Interviewer: The target is ketohydroxyglutarate aldolase from Actinophytocola xanthii: MERVTVTIEDGADFSTVVEALRRAGFTVAEPLETLGVVTGTVERDALASLSAVPGVSDVERQYEIQLPPPDAPVQ

The starting nanobody, numbered sequentially along its chain, is: QVQLQESGGGLVQPGGSLRLSCAASGLFSTILLMGWFRQAPGKEREFVAMILVRYGRTDYADSVKGRFTISRDNGKNTVYLQMDSLKPEDTAVYYCAALPRGLPSSFGEEGFASWGQGTQVTVSS

The two are predicted to dock like this:
Amino acid sequence: MERVTVTIEDGADFSTVVEALRRAGFTVAEPLETLGVVTGTVERDALASLSAVPGVSDVERQYEIQLPPPDAPVQ
Amino acid sequence: QVQLQESGGGLVQPGGSLRLSCAASGLFSTILLMGWFRQAPGKEREFVAMILVRYGRTDYADSVKGRFTISRDNGKNTVYLQMDSLKPEDTAVYYCAALPRGLPSSFGEEGFASWGQGTQVTVSS
């Protein structure tokens, strides 16, 4: 399962696009309709299908793990 | 992890203007939303404005629409709150806050994981 943030186009109907995302395999975690954003999860092999949903502006995988900073040495 | 530092608070006459700044340090790329909240004496802290950091989309509390503008400077990891037409009821401590890109449990105040120390804004009548 991939954690993703989906940005919905201005002027698109938020609930209609979210329902289409669900049909494409998206599980909604938290919607933010006022900013046109919804977070959730999708299977890795269905990730590309989310971008094809009408009304989707962008699909971005969320950052959970960062490389250690340069000042955190590991021997 | 992100550390936030507000600046720009002060004393101003009604009808005046102030610009607040919130500088973010640490892993700025981990921030989904930045926002401003305020707390007047004896009142609960309330939402003022927020910005979707990557795309610049904004939302405002009804009480400040048309008077306050949130913006960002991508090059400086800084968010601003331009406050115009200030009123005595805008007197409060203003807090900058950040909501991380992880799966948030809420987009409300409780979902904001990083907070500044606050800056006082006083609008004297």

Designer: Every structure and outcome here is a computed prediction rather than a measurement.

Interviewer: The first trial puts R57H in the binder's CDR2 loop, and G102H, L103W and F107K in CDR3. What happens?

Designer: The set is strongly disfavored by the calculation, and no reliable pose emerges. In the parent sequence, Arg57 hydrogen-bonds to the target backbone and pairs with its Asp10, while Phe107 lies against target Glu30, Pro31 and Leu32. Histidine may lack the reach and lysine the flat, nonpolar face, though added bulk at 102 and 103 could also matter.

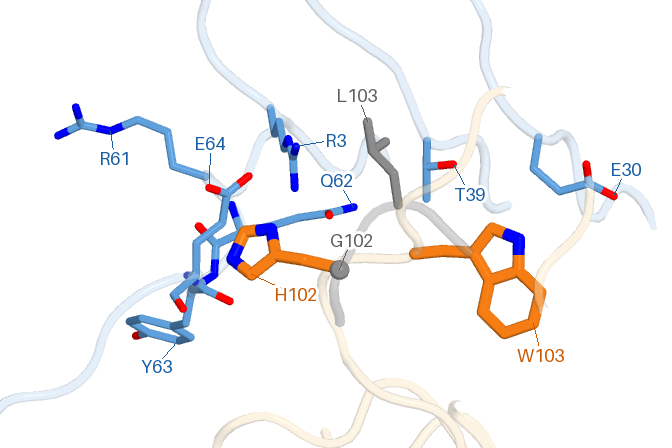
L103W and G102H on the parent pose near target Arg3, Thr39 and Gln62, with old side chains gray, new ones orange and target residues blue. These views use one predicted model apiece and draw its polar contacts as dashes; some don't hold up in repeat predictions, and the text doesn't count them.

Interviewer: What about R101P with P104S?

Designer: The modelled interface deteriorates. Binder Arg101 loses its salt bridge to target Glu60, and neither new residue holds a contact. The pose shifts, adding backbone hydrogen bonds to target Ile65 and Leu67 but breaking CDR2 contacts with target Thr7, Leu32 and Asp58, apparently a poor trade.

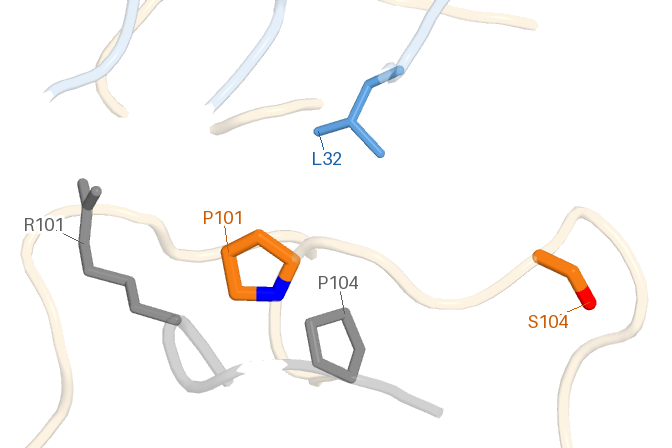
R101P and P104S with target Leu32, the old binder laid onto the new pose.

Interviewer: And R101K with F107Y?

Designer: They are predicted to weaken binding greatly, leaving the pose uncertain. Lysine keeps the charge facing target Glu60 but lacks arginine's forked hydrogen-bonding tip. Tyrosine adds a hydroxyl to the ring beside target Pro31 and Leu32. Either could be responsible.

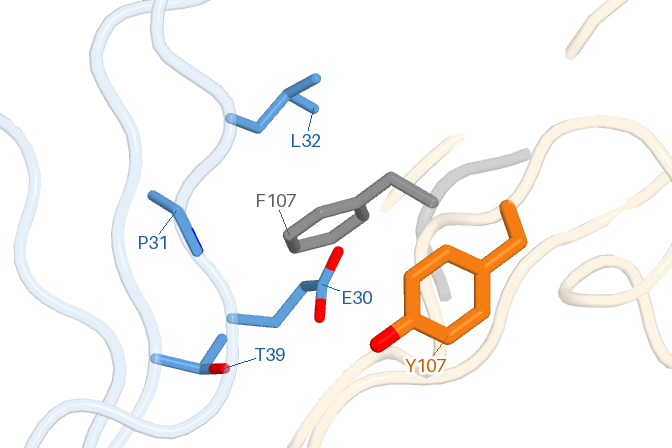
F107Y on the parent pose, beside target Glu30, Pro31, Leu32 and Thr39.

Interviewer: How do L32I, L52M, P104R and S105F fare?

Designer: That combination is predicted to be very harmful, with no dependable placement. Binder Leu52 originally rests on target Val37, while the other three only graze the target. Methionine might fit less well, or the larger CDR3 residues might crowd target Glu30.

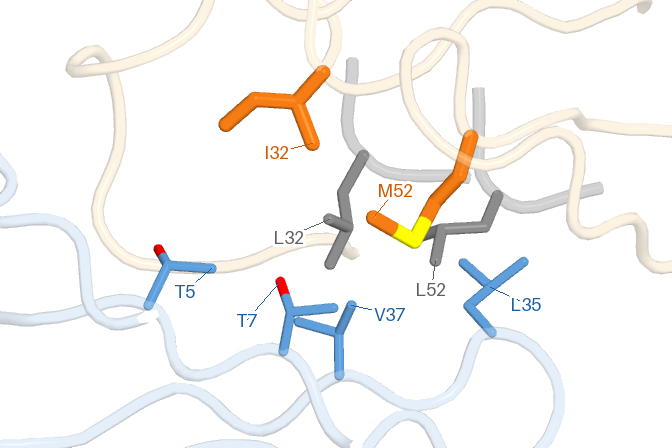
L52M and L32I near target Thr5, Thr7, Leu35 and Val37.

Interviewer: Suppose F107Y comes with G102Q instead?

Designer: The calculation heavily disfavors it and settles on no pose. The tyrosine is suspect again, but never appears alone. Binder Gly102, which skims target Gln62, may also supply flexibility that glutamine cannot.

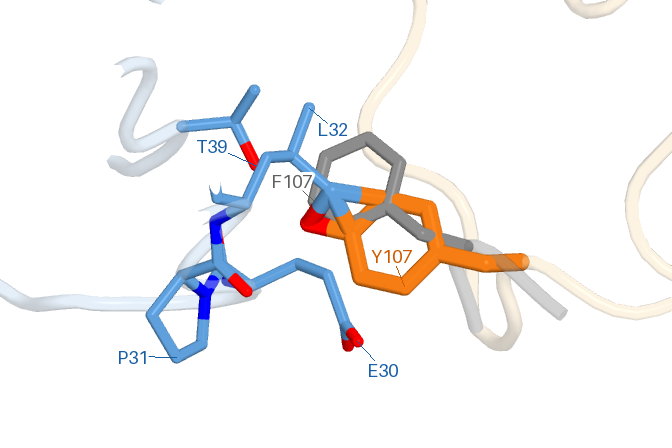
F107Y beside target Glu30, Pro31, Leu32 and Thr39.

Interviewer: What comes of L103R and P104V?

Designer: They are predicted to strengthen binding greatly, and both join the parent sequence. Before, binder Leu103 lies against target Arg3, Thr39 and Gly40, with a backbone hydrogen bond to Gln62. Now Val104 takes over the Thr39 and Gln62 contacts, Arg103 only brushes the surface, and binder Gly102 bonds backbone to backbone with target Tyr63. Removing proline frees a backbone NH and may let the loop reseat, though the swaps aren't separated.

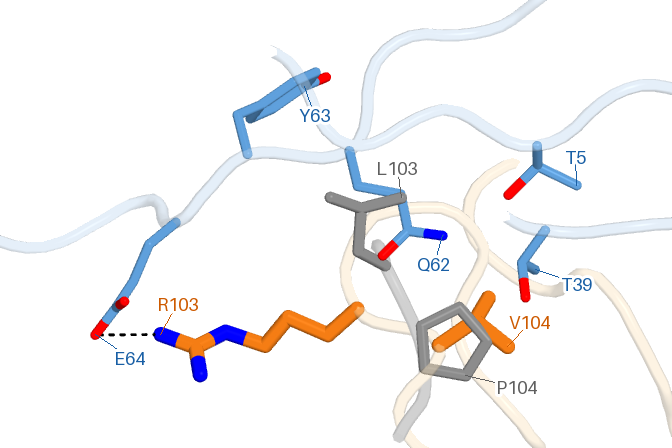
L103R and P104V near target Thr39, Gln62 and Tyr63, the old binder laid onto the new pose.

Interviewer: From there, S106F and F107V?

Designer: The modelled interface deteriorates sharply, and no trustworthy pose remains. In the parent sequence, Phe107 now spans target Glu30, Pro31, Leu32, Val37 and Thr39. Valine is probably too small to cover that patch, and a ring at 106, where serine hardly reaches the target, seems no substitute.

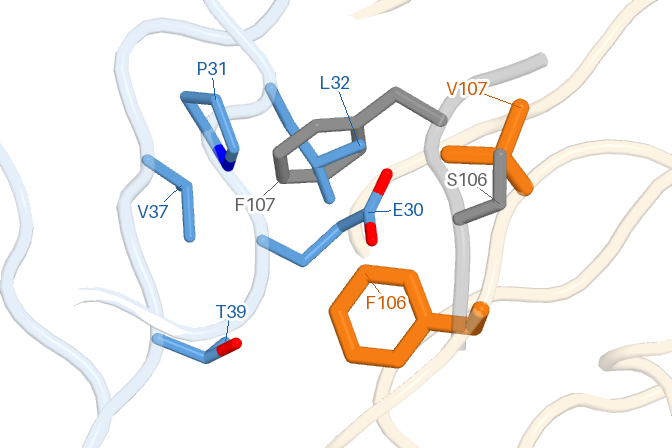
F107V and S106F by target Glu30, Pro31, Leu32, Val37 and Thr39.

Interviewer: What of L52G, Y55V, S106T and F107N?

Designer: Binding is predicted to weaken severely, with no credible pose. Binder Leu52 covers target Val37, Tyr55 covers target Thr7, and Phe107 has its broad patch. Shrinking all three presumably strips away much of the nonpolar packing.

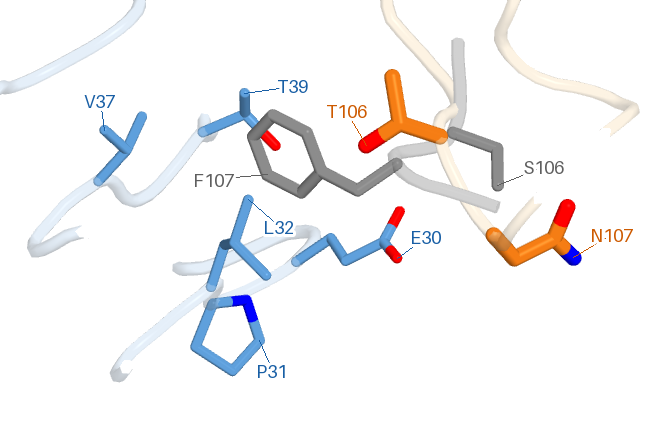
F107N and S106T on the parent pose, near target Glu30, Leu32 and Val37.

Interviewer: How about L52F with G102Y?

Designer: This pair is strongly disfavored, and the calculation cannot place the binder reliably. One ring replaces the leucine on target Val37, the other the glycine bonded to target Tyr63. That close backbone approach may leave little room for a side chain.

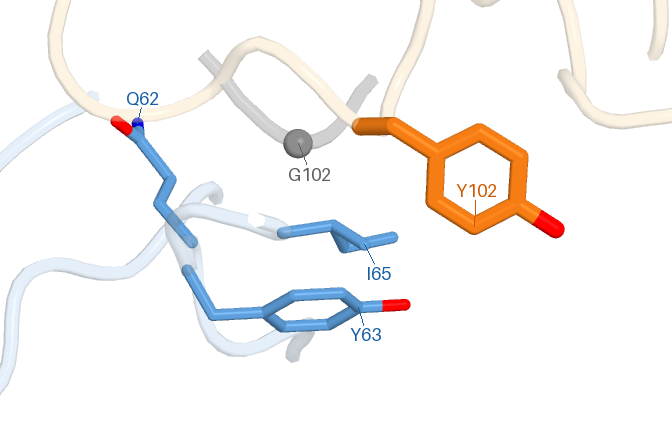
G102Y on the parent pose, near target Gln62, Tyr63 and Ile65.

Interviewer: And L33I with M34A, in CDR1?

Designer: They are predicted to be helpful, and both carry forward. Binder Leu33 only grazes target Leu32 and Leu35, whereas Ile33 sits against Leu35, perhaps because its branching fits better. Binder Arg57 also gains packing against target Asp10. Position 34 makes no lasting contact either way, but could act through the nanobody's fold.

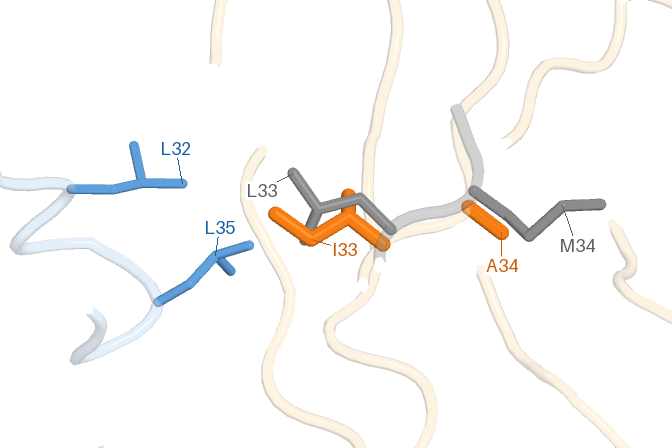
L33I and M34A with target Leu32 and Leu35.

Interviewer: What do R57E, G102D, V104F and F107L do?

Designer: They are predicted to be highly harmful, leaving the pose unresolved. Glutamate cannot donate Arg57's hydrogen bonds to the backbone of target Ile8 and Leu35, and probably repels target Asp10. The other swaps alter residues contacting target Tyr63, Thr39 and Leu32, so the blame may be shared.

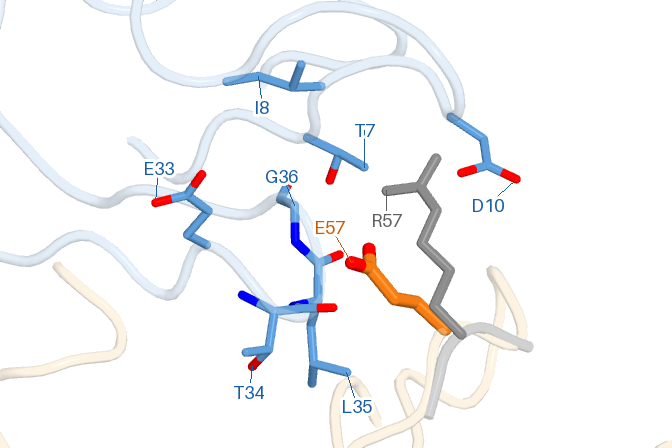
R57E on the parent pose, near target Ile8, Asp10 and Leu35.

Interviewer: Take R101Y with R103K.

Designer: The modelled interface deteriorates badly. Binder Tyr101 still touches target Glu60 but cannot form arginine's salt bridge, while Lys103, like the arginine before it, only skims target Gln62. The lost charge pairing is the likelier cause.

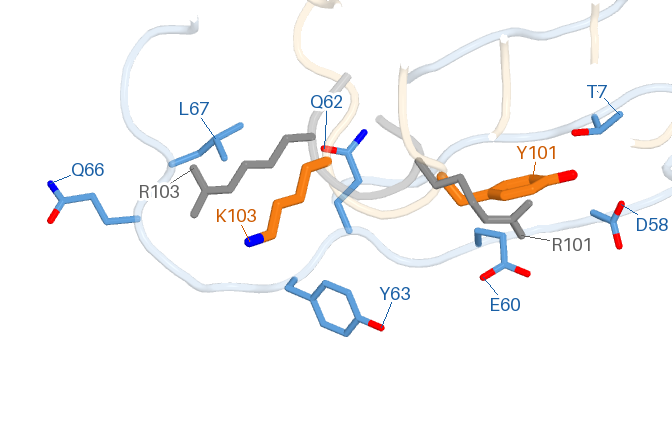
R101Y and R103K near target Asp58, Glu60, Gln62 and Tyr63.

Interviewer: What if L52F is paired with R103M?

Designer: That is predicted to weaken binding. Binder Met103 gains packing on target Tyr63, but Phe52 trades target Val37 for Thr7 while keeping Leu35, and binder Arg57 stops resting on target Asp10. The ring may suit this hydrophobic spot less well than leucine.

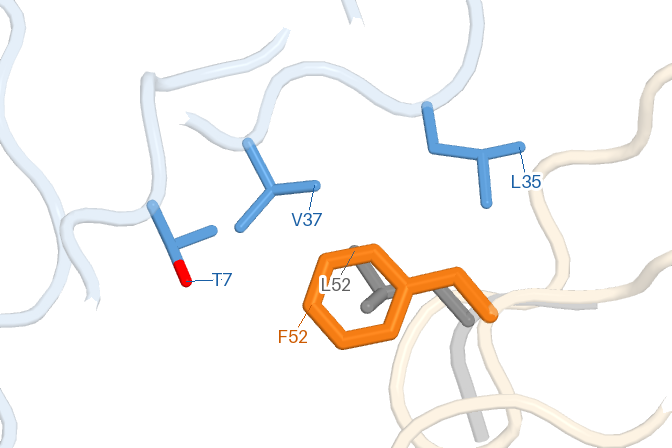
L52F among target Thr7, Leu35 and Val37.

Interviewer: And Y55R with R103L?

Designer: They are predicted to be harmless but bring no gain, so the parent sequence stays. Binder position 55 exchanges packing on target Thr7 for a hydrogen bond to target Ser57. Binder Leu103 and Arg101 gain packing on target Tyr63 and Glu60, respectively. Both swapped sites may be tolerant, or the effects may cancel.

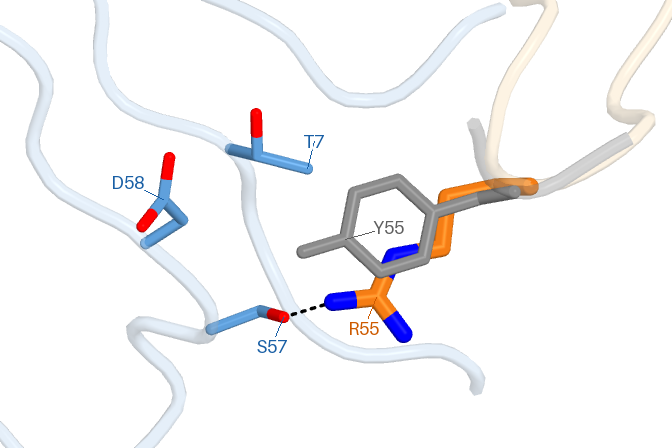
Y55R near target Thr7, Ser57 and Asp58.

Interviewer: How does the trial with F28L, L99I, S105T and G108K go?

Designer: The modelled interface improves, and all four enter the parent sequence. Where binder Gly108 hardly reaches target Glu30, Lys108 forms a salt bridge. Thr105 only brushes that glutamate, as serine does, and positions 28 and 99 hold no contact. Binder Arg101 adds packing on target Glu60, and Arg103 a backbone hydrogen bond to target Gln62. The new charge pair is a plausible cause, but it isn't isolated.

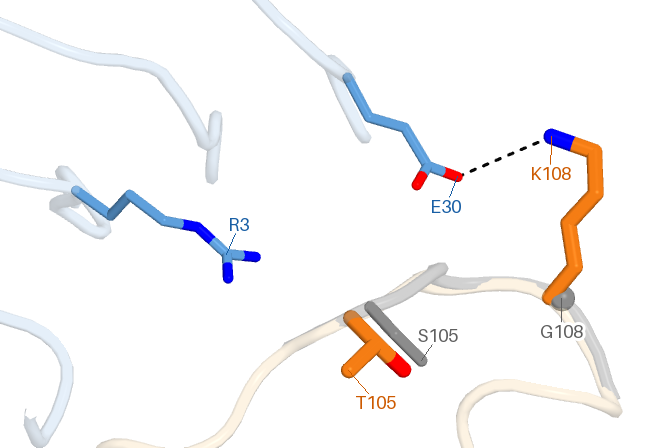
G108K and S105T near target Arg3 and Glu30.

Interviewer: What about L32I, I51P, Y55L and R57H?

Designer: The calculation disfavors them by a wide margin and finds no convincing pose. Histidine again may fall short of Arg57's backbone partners, and leucine replaces the ring lying on target Thr7 and Ser57. Binder positions 32 and 51 scarcely meet the target, but proline could distort the strand leading into CDR2.

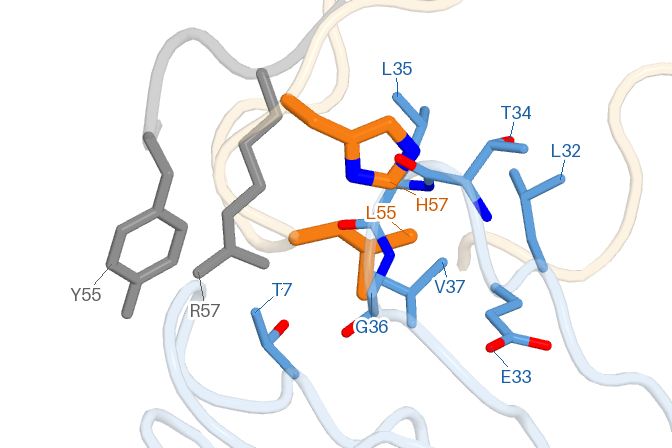
R57H and Y55L on the parent pose, near target Thr7, Thr34 and Leu35.

Interviewer: Which design comes out best overall?

Designer: The one carrying F28L, L33I, M34A, L99I, L103R, P104V, S105T and G108K. It is strongly favored over the start, and its interface is confidently predicted: QVQLQESGGGLVQPGGSLRLSCAASGLLSTILIAGWFRQAPGKEREFVAMILVRYGRTDYADSVKGRFTISRDNGKNTVYLQMDSLKPEDTAVYYCAAIPRGRVTSFKEEGFASWGQGTQVTVSS

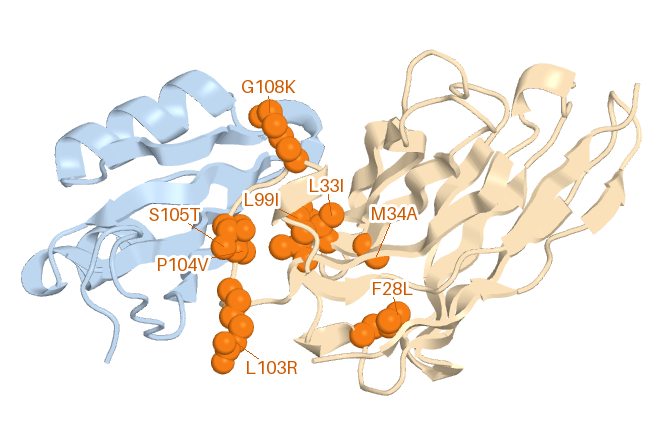
The final complex, target pale blue and binder pale orange, with side chains changed from the start as orange spheres.

Interviewer: So what does this target want from a binder?

Designer: The predictions favor fitted nonpolar side chains over target Leu32, Leu35, Val37 and Thr39, supplied by binder Ile33, Met50, Leu52, Val104 and Phe107. Around them, they favor positive charges facing acids: binder Arg54 and Arg101 at target Asp58, Arg101 also at Glu60, and Lys108 at target Glu30. Hydrogen bonds complete the interface, from binder Arg57 to the target backbone, from binder Asp59 to target Thr34, and through backbone bonds linking binder 102 to 104 with target Gln62 and Tyr63.

Binder positions 55 and 103 look the most negotiable. The predictions argue against replacing Leu52, Arg57, Arg101, Gly102 or Phe107, even with similar residues. Every variant that does so is disfavored, although each carries other swaps too, so the case for any single position remains an inference.